Client: The site on ClpS, the ATP-dependent Clp protease adapter protein from Crossiella, is mostly helical, with greasy side chains lying among charged and polar ones. How can an antibody cover the former while satisfying the latter?

The target sequence is: MFPVVLHDDKATQMSVVAYALAEVCRIAPEEAVRLMLLVHNEGKAEVACYTSADEAERVVAQMHFHGIDATVAVTQ

The starting Fv is: VH: EVHLVESGGGLVQPGRSLRLSCAASGFTFSDNSMHWVRQAPGKGLEWVSDISSDGGSTGYADSVKGRFTVSRDNAKNSLYLQMNSLRGEDTAIYYCAKEPYFGKYSIPGLMDVWGQGTTVTVSS VL: DIQMTQSPILLSASVGDRVTITCRASQSVGFFVNWYQQRTNGSPRLLIYAATTLLSGVPSRFSGSGSGTDFTLTINSLQPDDEADYYCQQNFDEHSSTFGAGTRLEIK

The predicted pose of the binder on its target:
Amino acid sequence: MFPVVLHDDKATQMSVVAYALAEVCRIAPEEAVRLMLLVHNEGKAEVACYTSADEAERVVAQMHFHGIDATVAVTQ
Amino acid sequence: EVHLVESGGGLVQPGRSLRLSCAASGFTFSDNSMHWVRQAPGKGLEWVSDISSDGGSTGYADSVKGRFTVSRDNAKNSLYLQMNSLRGEDTAIYYCAKEPYFGKYSIPGLMDVWGQGTTVTVSS
Amino acid sequence: DIQMTQSPILLSASVGDRVTITCRASQSVGFFVNWYQQRTNGSPRLLIYAATTLLSGVPSRFSGSGSGTDFTLTINSLQPDDEADYYCQQNFDEHSSTFGAGTRLEIK
Repeated sequence: MFPVVLHDDKATQMSVVAYALAEVCRIAPEEAVRLMLLVHNEGKAEVACYTSADEAERVVAQMHFHGIDATVAVTQ
Repeated sequence: EVHLVESGGGLVQPGRSLRLSCAASGFTFSDNSMHWVRQAPGKGLEWVSDISSDGGSTGYADSVKGRFTVSRDNAKNSLYLQMNSLRGEDTAIYYCAKEPYFGKYSIPGLMDVWGQGTTVTVSS
Repeated sequence: DIQMTQSPILLSASVGDRVTITCRASQSVGFFVNWYQQRTNGSPRLLIYAATTLLSGVPSRFSGSGSGTDFTLTINSLQPDDEADYYCQQNFDEHSSTFGAGTRLEIK
């Protein structure tokens, strides 16, 4: 599994983060709002997890296109 | 039960000042950003101002910027709107409204509970 | 500023009808559209946020849909108490929230 982690960014509007979660990760609006607020409040959060490393890296690239700080975390 | 009660409205002449108050009860006031929204007679809703939960960040609509000042006193569970240099177009019902707070988060710009409003009439 | 254009301005319908109110944003607001109800001599009441999410305590006959620029509020099986003005609002821009001009719903 390849988790995608979003990191808080003071410069990016929370609405942009939530919309990107919905568009890029196909997350329902209510959950996208919850995850966006979790990233804001905790400094980072896992927002999605993929079985393909290529898919995870593609998602991170799409997040960067929206100006959002994201990484693929390494897990078991 | 969450309640918001506005007061301080009245009839004033153009160029004069009024200070509106909003008394909050039934929730932890210091957790919530607050908004002022007005409604001219027979017209729709117009956002006026907001203030963050700690009072450190404020915003204003262009139509009131430089004339209105929003403030809050968290010890008194109170929100205020100082309205200076009043004009005829400021005639409206003024509502205070709270943003929801879900423990560690809120939804900026969302207004889940509104007061009953206080009427301001600016007339010569 | 992001403009919110509502239609229709006035809607007349009968108890039991299904009615739809639309709201169009001048630019994309994602899903950050909220719907409020205001009965005559009443204060605004939040019905729906994030385009589709019903606030707790709002009857299930209310529903919202849309994303981007086009949004709808639907009332299924209209009730007499639904006679009110309805407003959409965008909160995509945290510091420049704007409301639509409103839709008056009259019950025949």

Consultant: That depends on both side-chain chemistry and loop shape. All structures and outcomes here come from computation, not measurement. HC and LC mark the antibody's heavy and light chains, numbered sequentially along each. Each variant is built on and compared with the best design so far, the reference.

Client: What does LC F92L do in CDR-L3?

Consultant: The starting design has no reliable pose, so the phenylalanine has no known partners. The leucine variant scores below it and is no easier to place, leaving the cause unclear.

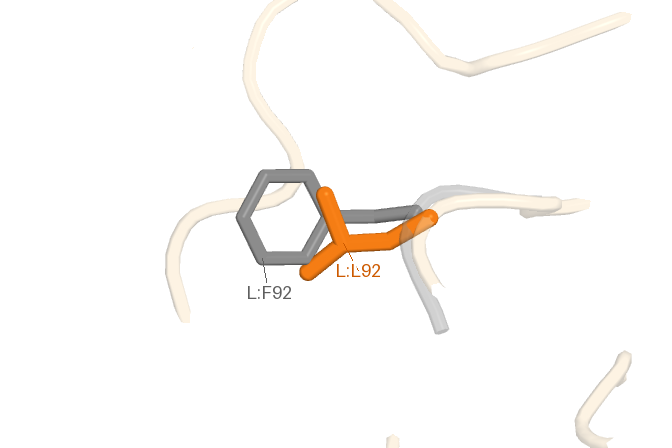
LC F92L, with the old binder overlaid on the new pose and no target residue within drawing range; close-ups show old side chains in gray, new in orange and target residues in blue. Throughout, dashed lines are the polar contacts of just the one model drawn; only those that persist from model to model count as bonds in the text.

Client: And LC G30V in CDR-L1?

Consultant: The glycine's contacts are likewise unknown. Valine is expected to hurt. The pose stays uncertain, though a branched side chain might restrict a backbone that needs glycine's freedom.

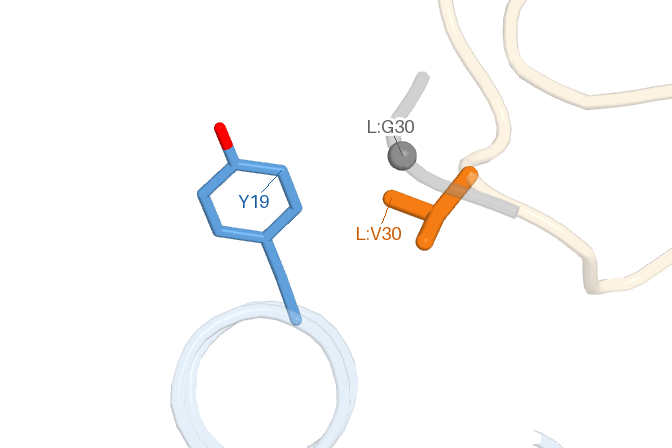
LC G30V beside target Y19.

Client: What about the smaller, polar LC G30S?

Consultant: Replacing that same glycine with serine also reduces predicted binding, again without a settled pose. Since both mutations lose, the loop may prefer having no side chain here.

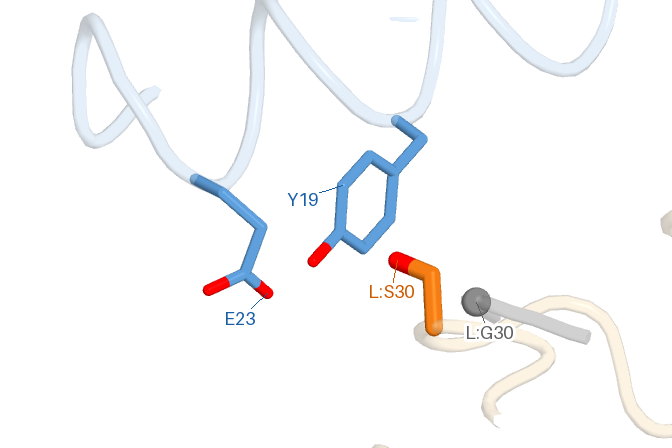
LC G30S with target Y19 and E23.

Client: Next door, how does LC F31I fare?

Consultant: This trades a flat ring, whose partners cannot yet be assigned, for a branched aliphatic group. It is predicted to weaken binding. No dependable contacts emerge to explain why, and the start remains the reference.

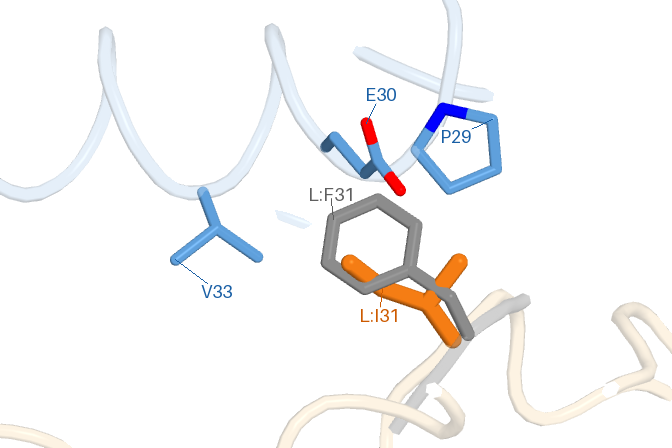
LC F31I near target P29, E30 and V33, with the old binder overlaid on the new pose.

Client: What happens with HC P100Y in CDR-H3?

Consultant: The proline has no established contacts either. Predicted binding is greatly improved, and this variant becomes the reference, now with a definable interface. Yet the tyrosine makes no consistent contact with the target. The effect is probably indirect: removing proline's backbone constraint, or adding a ring, may let CDR-H3 present its other residues better.

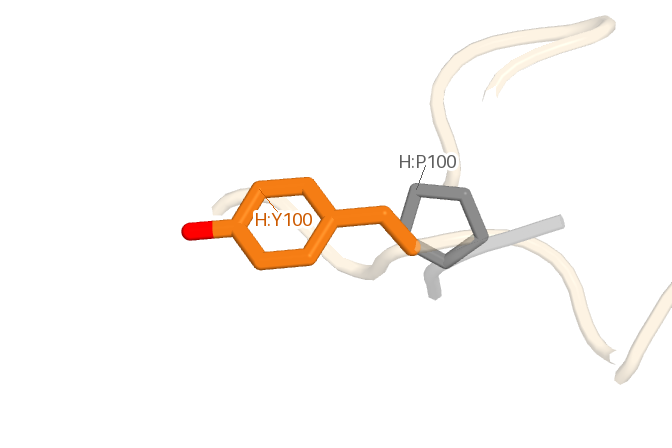
HC P100Y, with no target residue near enough to draw.

Client: And adding a hydroxyl with HC F102Y?

Consultant: The phenylalanine rests against target E30, R34 and L37. Tyrosine is expected to help, and it is carried forward. It keeps those contacts and adds a hydrogen bond to E30, a plausible source of the gain where charged and nonpolar surfaces meet.

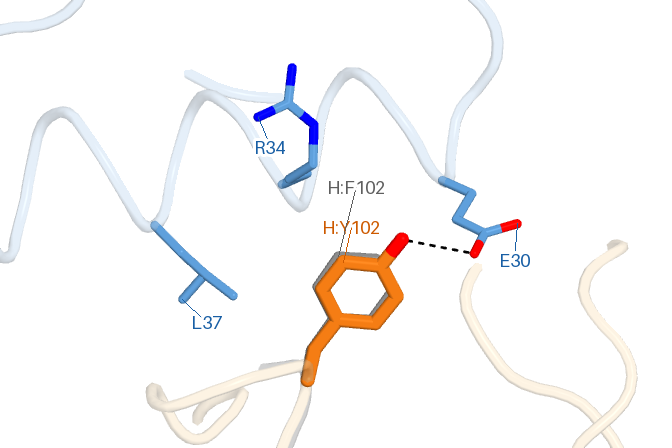
HC F102Y with target E30, R34 and L37.

Client: What does LC A50Y do in CDR-L2?

Consultant: The alanine only grazes target P29 and V33. The variant scores below the reference. Tyrosine does settle against P29, E30 and V33, but HC Y105 loses its packing with target E42, and HC I107 with target V33. The large ring seems to gain local contact at the heavy chain's expense.

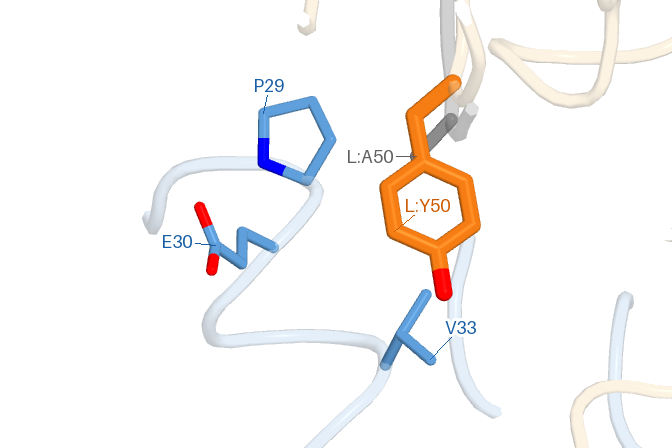
LC A50Y with target P29, E30 and V33.

Client: How about LC F31L?

Consultant: In the current reference, this phenylalanine nestles among target A18, Y19, A22, P29, A32 and V33. Leucine is predicted to weaken binding sharply, and the pose becomes unreliable. Hydrophobicity alone appears insufficient: the patch probably needs the ring's breadth and flatness.

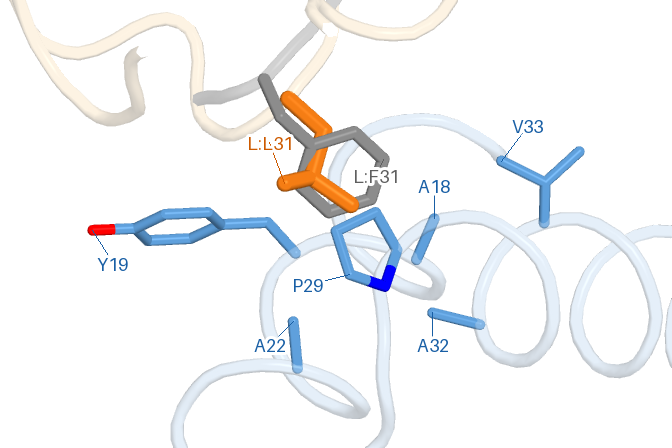
LC F31L amid target A18, Y19, A22, P29, A32 and V33.

Client: What if HC Y105R is combined with LC F32P?

Consultant: HC Y105 lies along target L37, N41 and E42 and hydrogen-bonds to E42, while LC F32 covers target S15 and A18. Together the mutations are expected to hurt badly, leaving no trustworthy pose. Arginine could in principle pair with the glutamate, but both rings are gone and proline may distort CDR-L1. Neither mutation can be singled out.

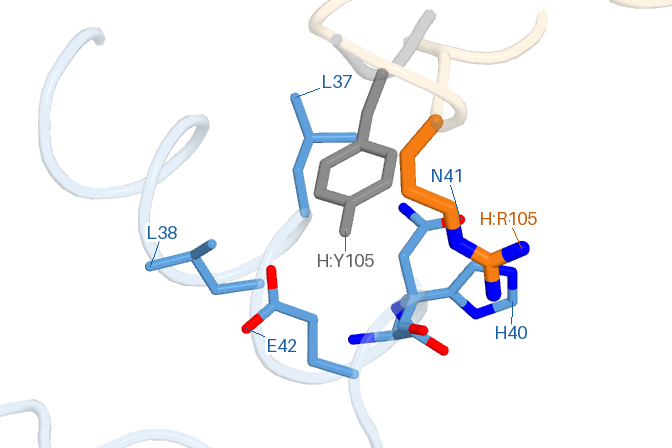
HC Y105R near target L37, N41 and E42, with the variant overlaid on the earlier design's pose.

Client: And HC Y105L with LC F31M?

Consultant: These replace the tyrosine on target L37, N41 and E42 and the phenylalanine in the patch around target Y19 and V33. The pair scores far below the reference, and its placement is uncertain. Aliphatic chains may be poor substitutes for these rings, although their separate effects are unknown.

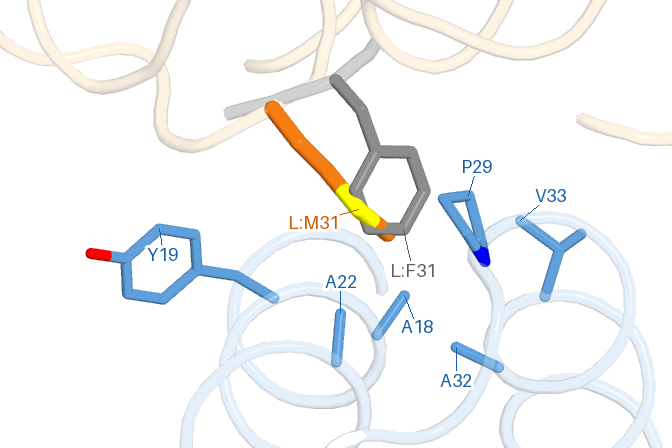
LC F31M amid target A18, Y19, A22, P29, A32 and V33.

Client: What does LC F31G do alone?

Consultant: It removes the whole side chain from that same hydrophobic patch. Predicted binding is greatly reduced, with no clear pose remaining. Glycine presumably leaves the patch uncovered, which fits the view that this phenylalanine is an anchor.

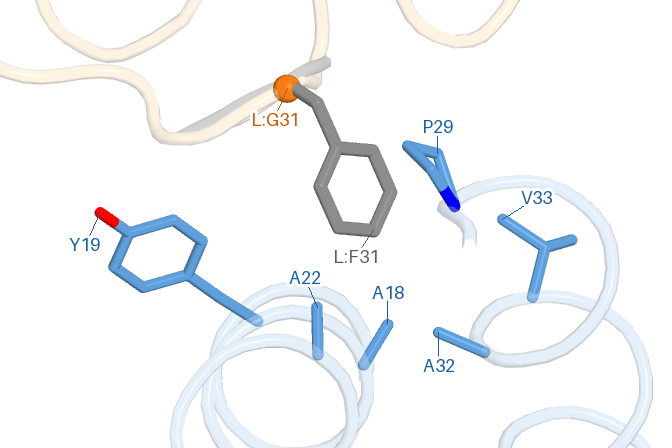
LC F31G with target A18, Y19, A22, P29, A32 and V33, the variant overlaid on the earlier design's pose.

Client: How does HC Y102I compare?

Consultant: The tyrosine hydrogen-bonds to target E30 and leans on E30, R34 and L37. With isoleucine, predicted binding is essentially unchanged, so the reference stays. Isoleucine merely brushes target V33, R34 and L37, and the salt bridge from HC K104 to target E42 disappears. The contacts don't explain the tie, but it shows the hydrogen bond to E30 is dispensable in this model.

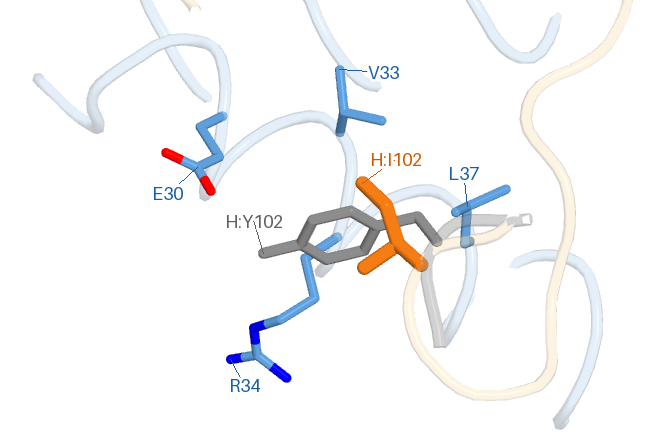
HC Y102I with target E30, V33, R34 and L37.

Client: What about LC A50V?

Consultant: Again the alanine is only lightly in touch with target P29 and V33. Valine scores about level with the reference and is not adopted. It makes firmer contact with P29, without the losses seen with tyrosine. The position seems to tolerate modest bulk without rewarding it.

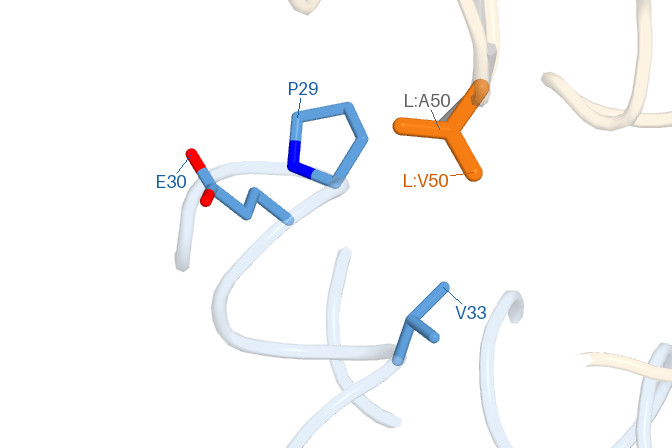
LC A50V with target P29, E30 and V33.

Client: And removing a hydroxyl with HC Y105F?

Consultant: The tyrosine spans target L37, N41 and E42, with a hydrogen bond to E42. Phenylalanine is predicted to weaken binding. It retains the packing and also reaches target L38, but cannot form that bond. The added nonpolar contact apparently fails to repay the lost polar one.

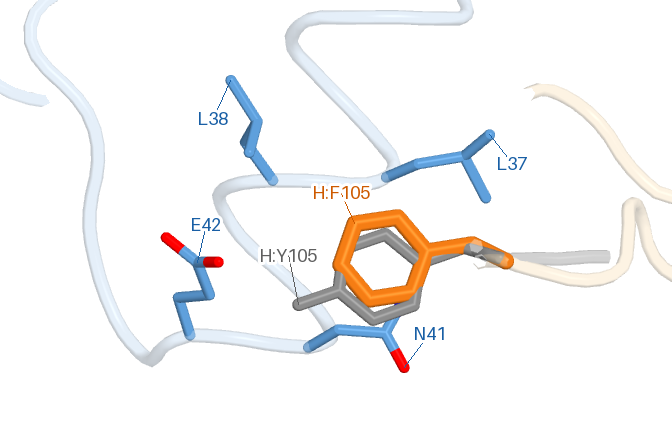
HC Y105F with target L37, L38, N41 and E42.

Client: What does HC Y105Q do there?

Consultant: It swaps that same ring and hydroxyl for a flexible amide. The variant scores far below the reference and has no convincing pose. Glutamine can donate hydrogen bonds but offers little flat surface. Taken with the phenylalanine result, this suggests the ring provides the seat and the hydroxyl adds to it.

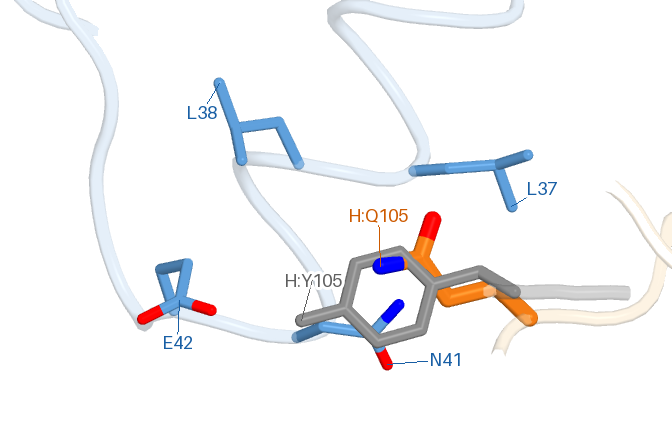
HC Y105Q with target L37, L38, N41 and E42.

Client: How does LC T53V fare in CDR-L2?

Consultant: The threonine sits against target E30. Predicted binding is improved, making this the new reference. Valine keeps that contact, while LC F32 gains target M36 and LC F92 loses a backbone hydrogen bond to target Q13. A methyl in place of the hydroxyl may suit the glutamate's carbon stem, or the benefit may come from a small shift across the interface.

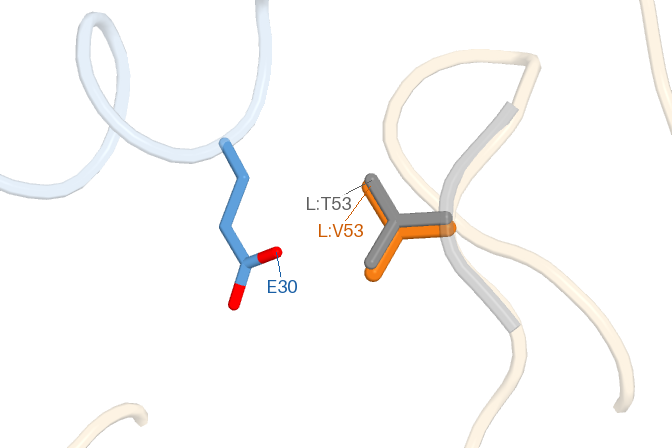
LC T53V beside target E30.

Client: And LC S97T in CDR-L3?

Consultant: The serine has no persistent contact with the target. The mutation is expected neither to help nor to hurt appreciably, and serine stays. Threonine also makes no lasting contact, so its extra methyl probably has nothing to engage.

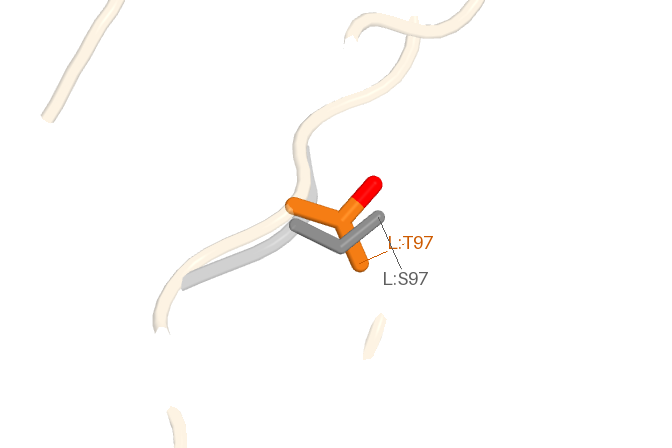
LC S97T, with no target residue near enough to draw.

Client: What about HC S106P together with LC T52V?

Consultant: HC S106 skims target L37, and LC T52 skims target P29. The pair is predicted to strengthen binding, and both are kept. Proline still only skims L37, whereas valine fits against P29. LC F92 regains its backbone hydrogen bond to target Q13, while HC K104 loses its salt bridge to target E42. Proline may stiffen CDR-H3 and valine may better match the nonpolar P29, but the credit cannot be divided.

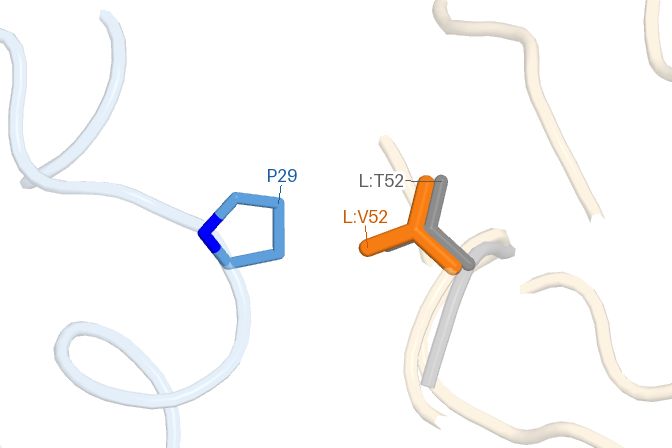
LC T52V beside target P29.

Client: Which design comes out best overall?

Consultant: That one, carrying HC P100Y, F102Y and S106P with LC T52V and T53V. It scores far above the start, and its interface is modelled with confidence.

Its sequence is: VH: EVHLVESGGGLVQPGRSLRLSCAASGFTFSDNSMHWVRQAPGKGLEWVSDISSDGGSTGYADSVKGRFTVSRDNAKNSLYLQMNSLRGEDTAIYYCAKEYYYGKYPIPGLMDVWGQGTTVTVSS VL: DIQMTQSPILLSASVGDRVTITCRASQSVGFFVNWYQQRTNGSPRLLIYAAVVLLSGVPSRFSGSGSGTDFTLTINSLQPDDEADYYCQQNFDEHSSTFGAGTRLEIK

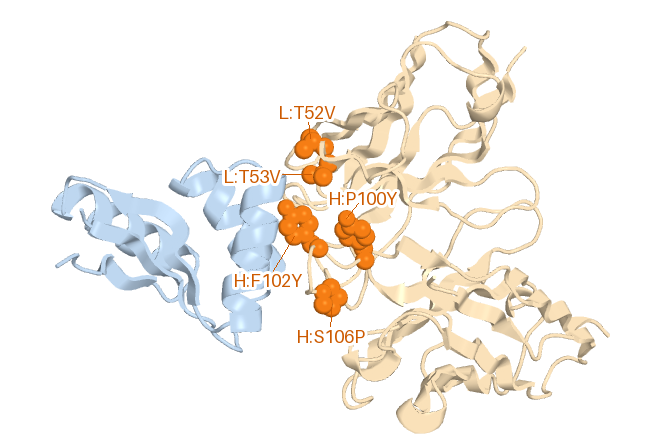
The whole final complex, with the target pale blue, the binder pale orange and side chains that differ from the start as orange spheres.

Client: So what does this target want from a binder?

Consultant: The predictions favor aromatic anchors on its helices: phenylalanine at LC 31 for the patch around target Y19 and V33, and tyrosine at HC 105 to cover target L37 and N41 while hydrogen-bonding to E42. HC 102, near target E30 and R34, does better with tyrosine than phenylalanine, though isoleucine is comparable.

Around these, the favored design sets LC V52 and V53 against target P29 and E30, HC I107 against target V33 and L37, and HC P108 against target M14. LC F32 covers target S15, A18 and M36. The backbone of LC F92 hydrogen-bonds to target Q13 and S15, with LC E94 also resting on Q13. Loop shape probably matters too, given the large predicted gain from HC Y100 without steady contact.

The predictions argue against replacing either anchor with a nonaromatic residue, dropping the hydroxyl at HC 105, or crowding LC 50 with a large ring. With less certainty, since the pose was unsettled, they also disfavor replacing LC G30 or shrinking LC F92 to leucine.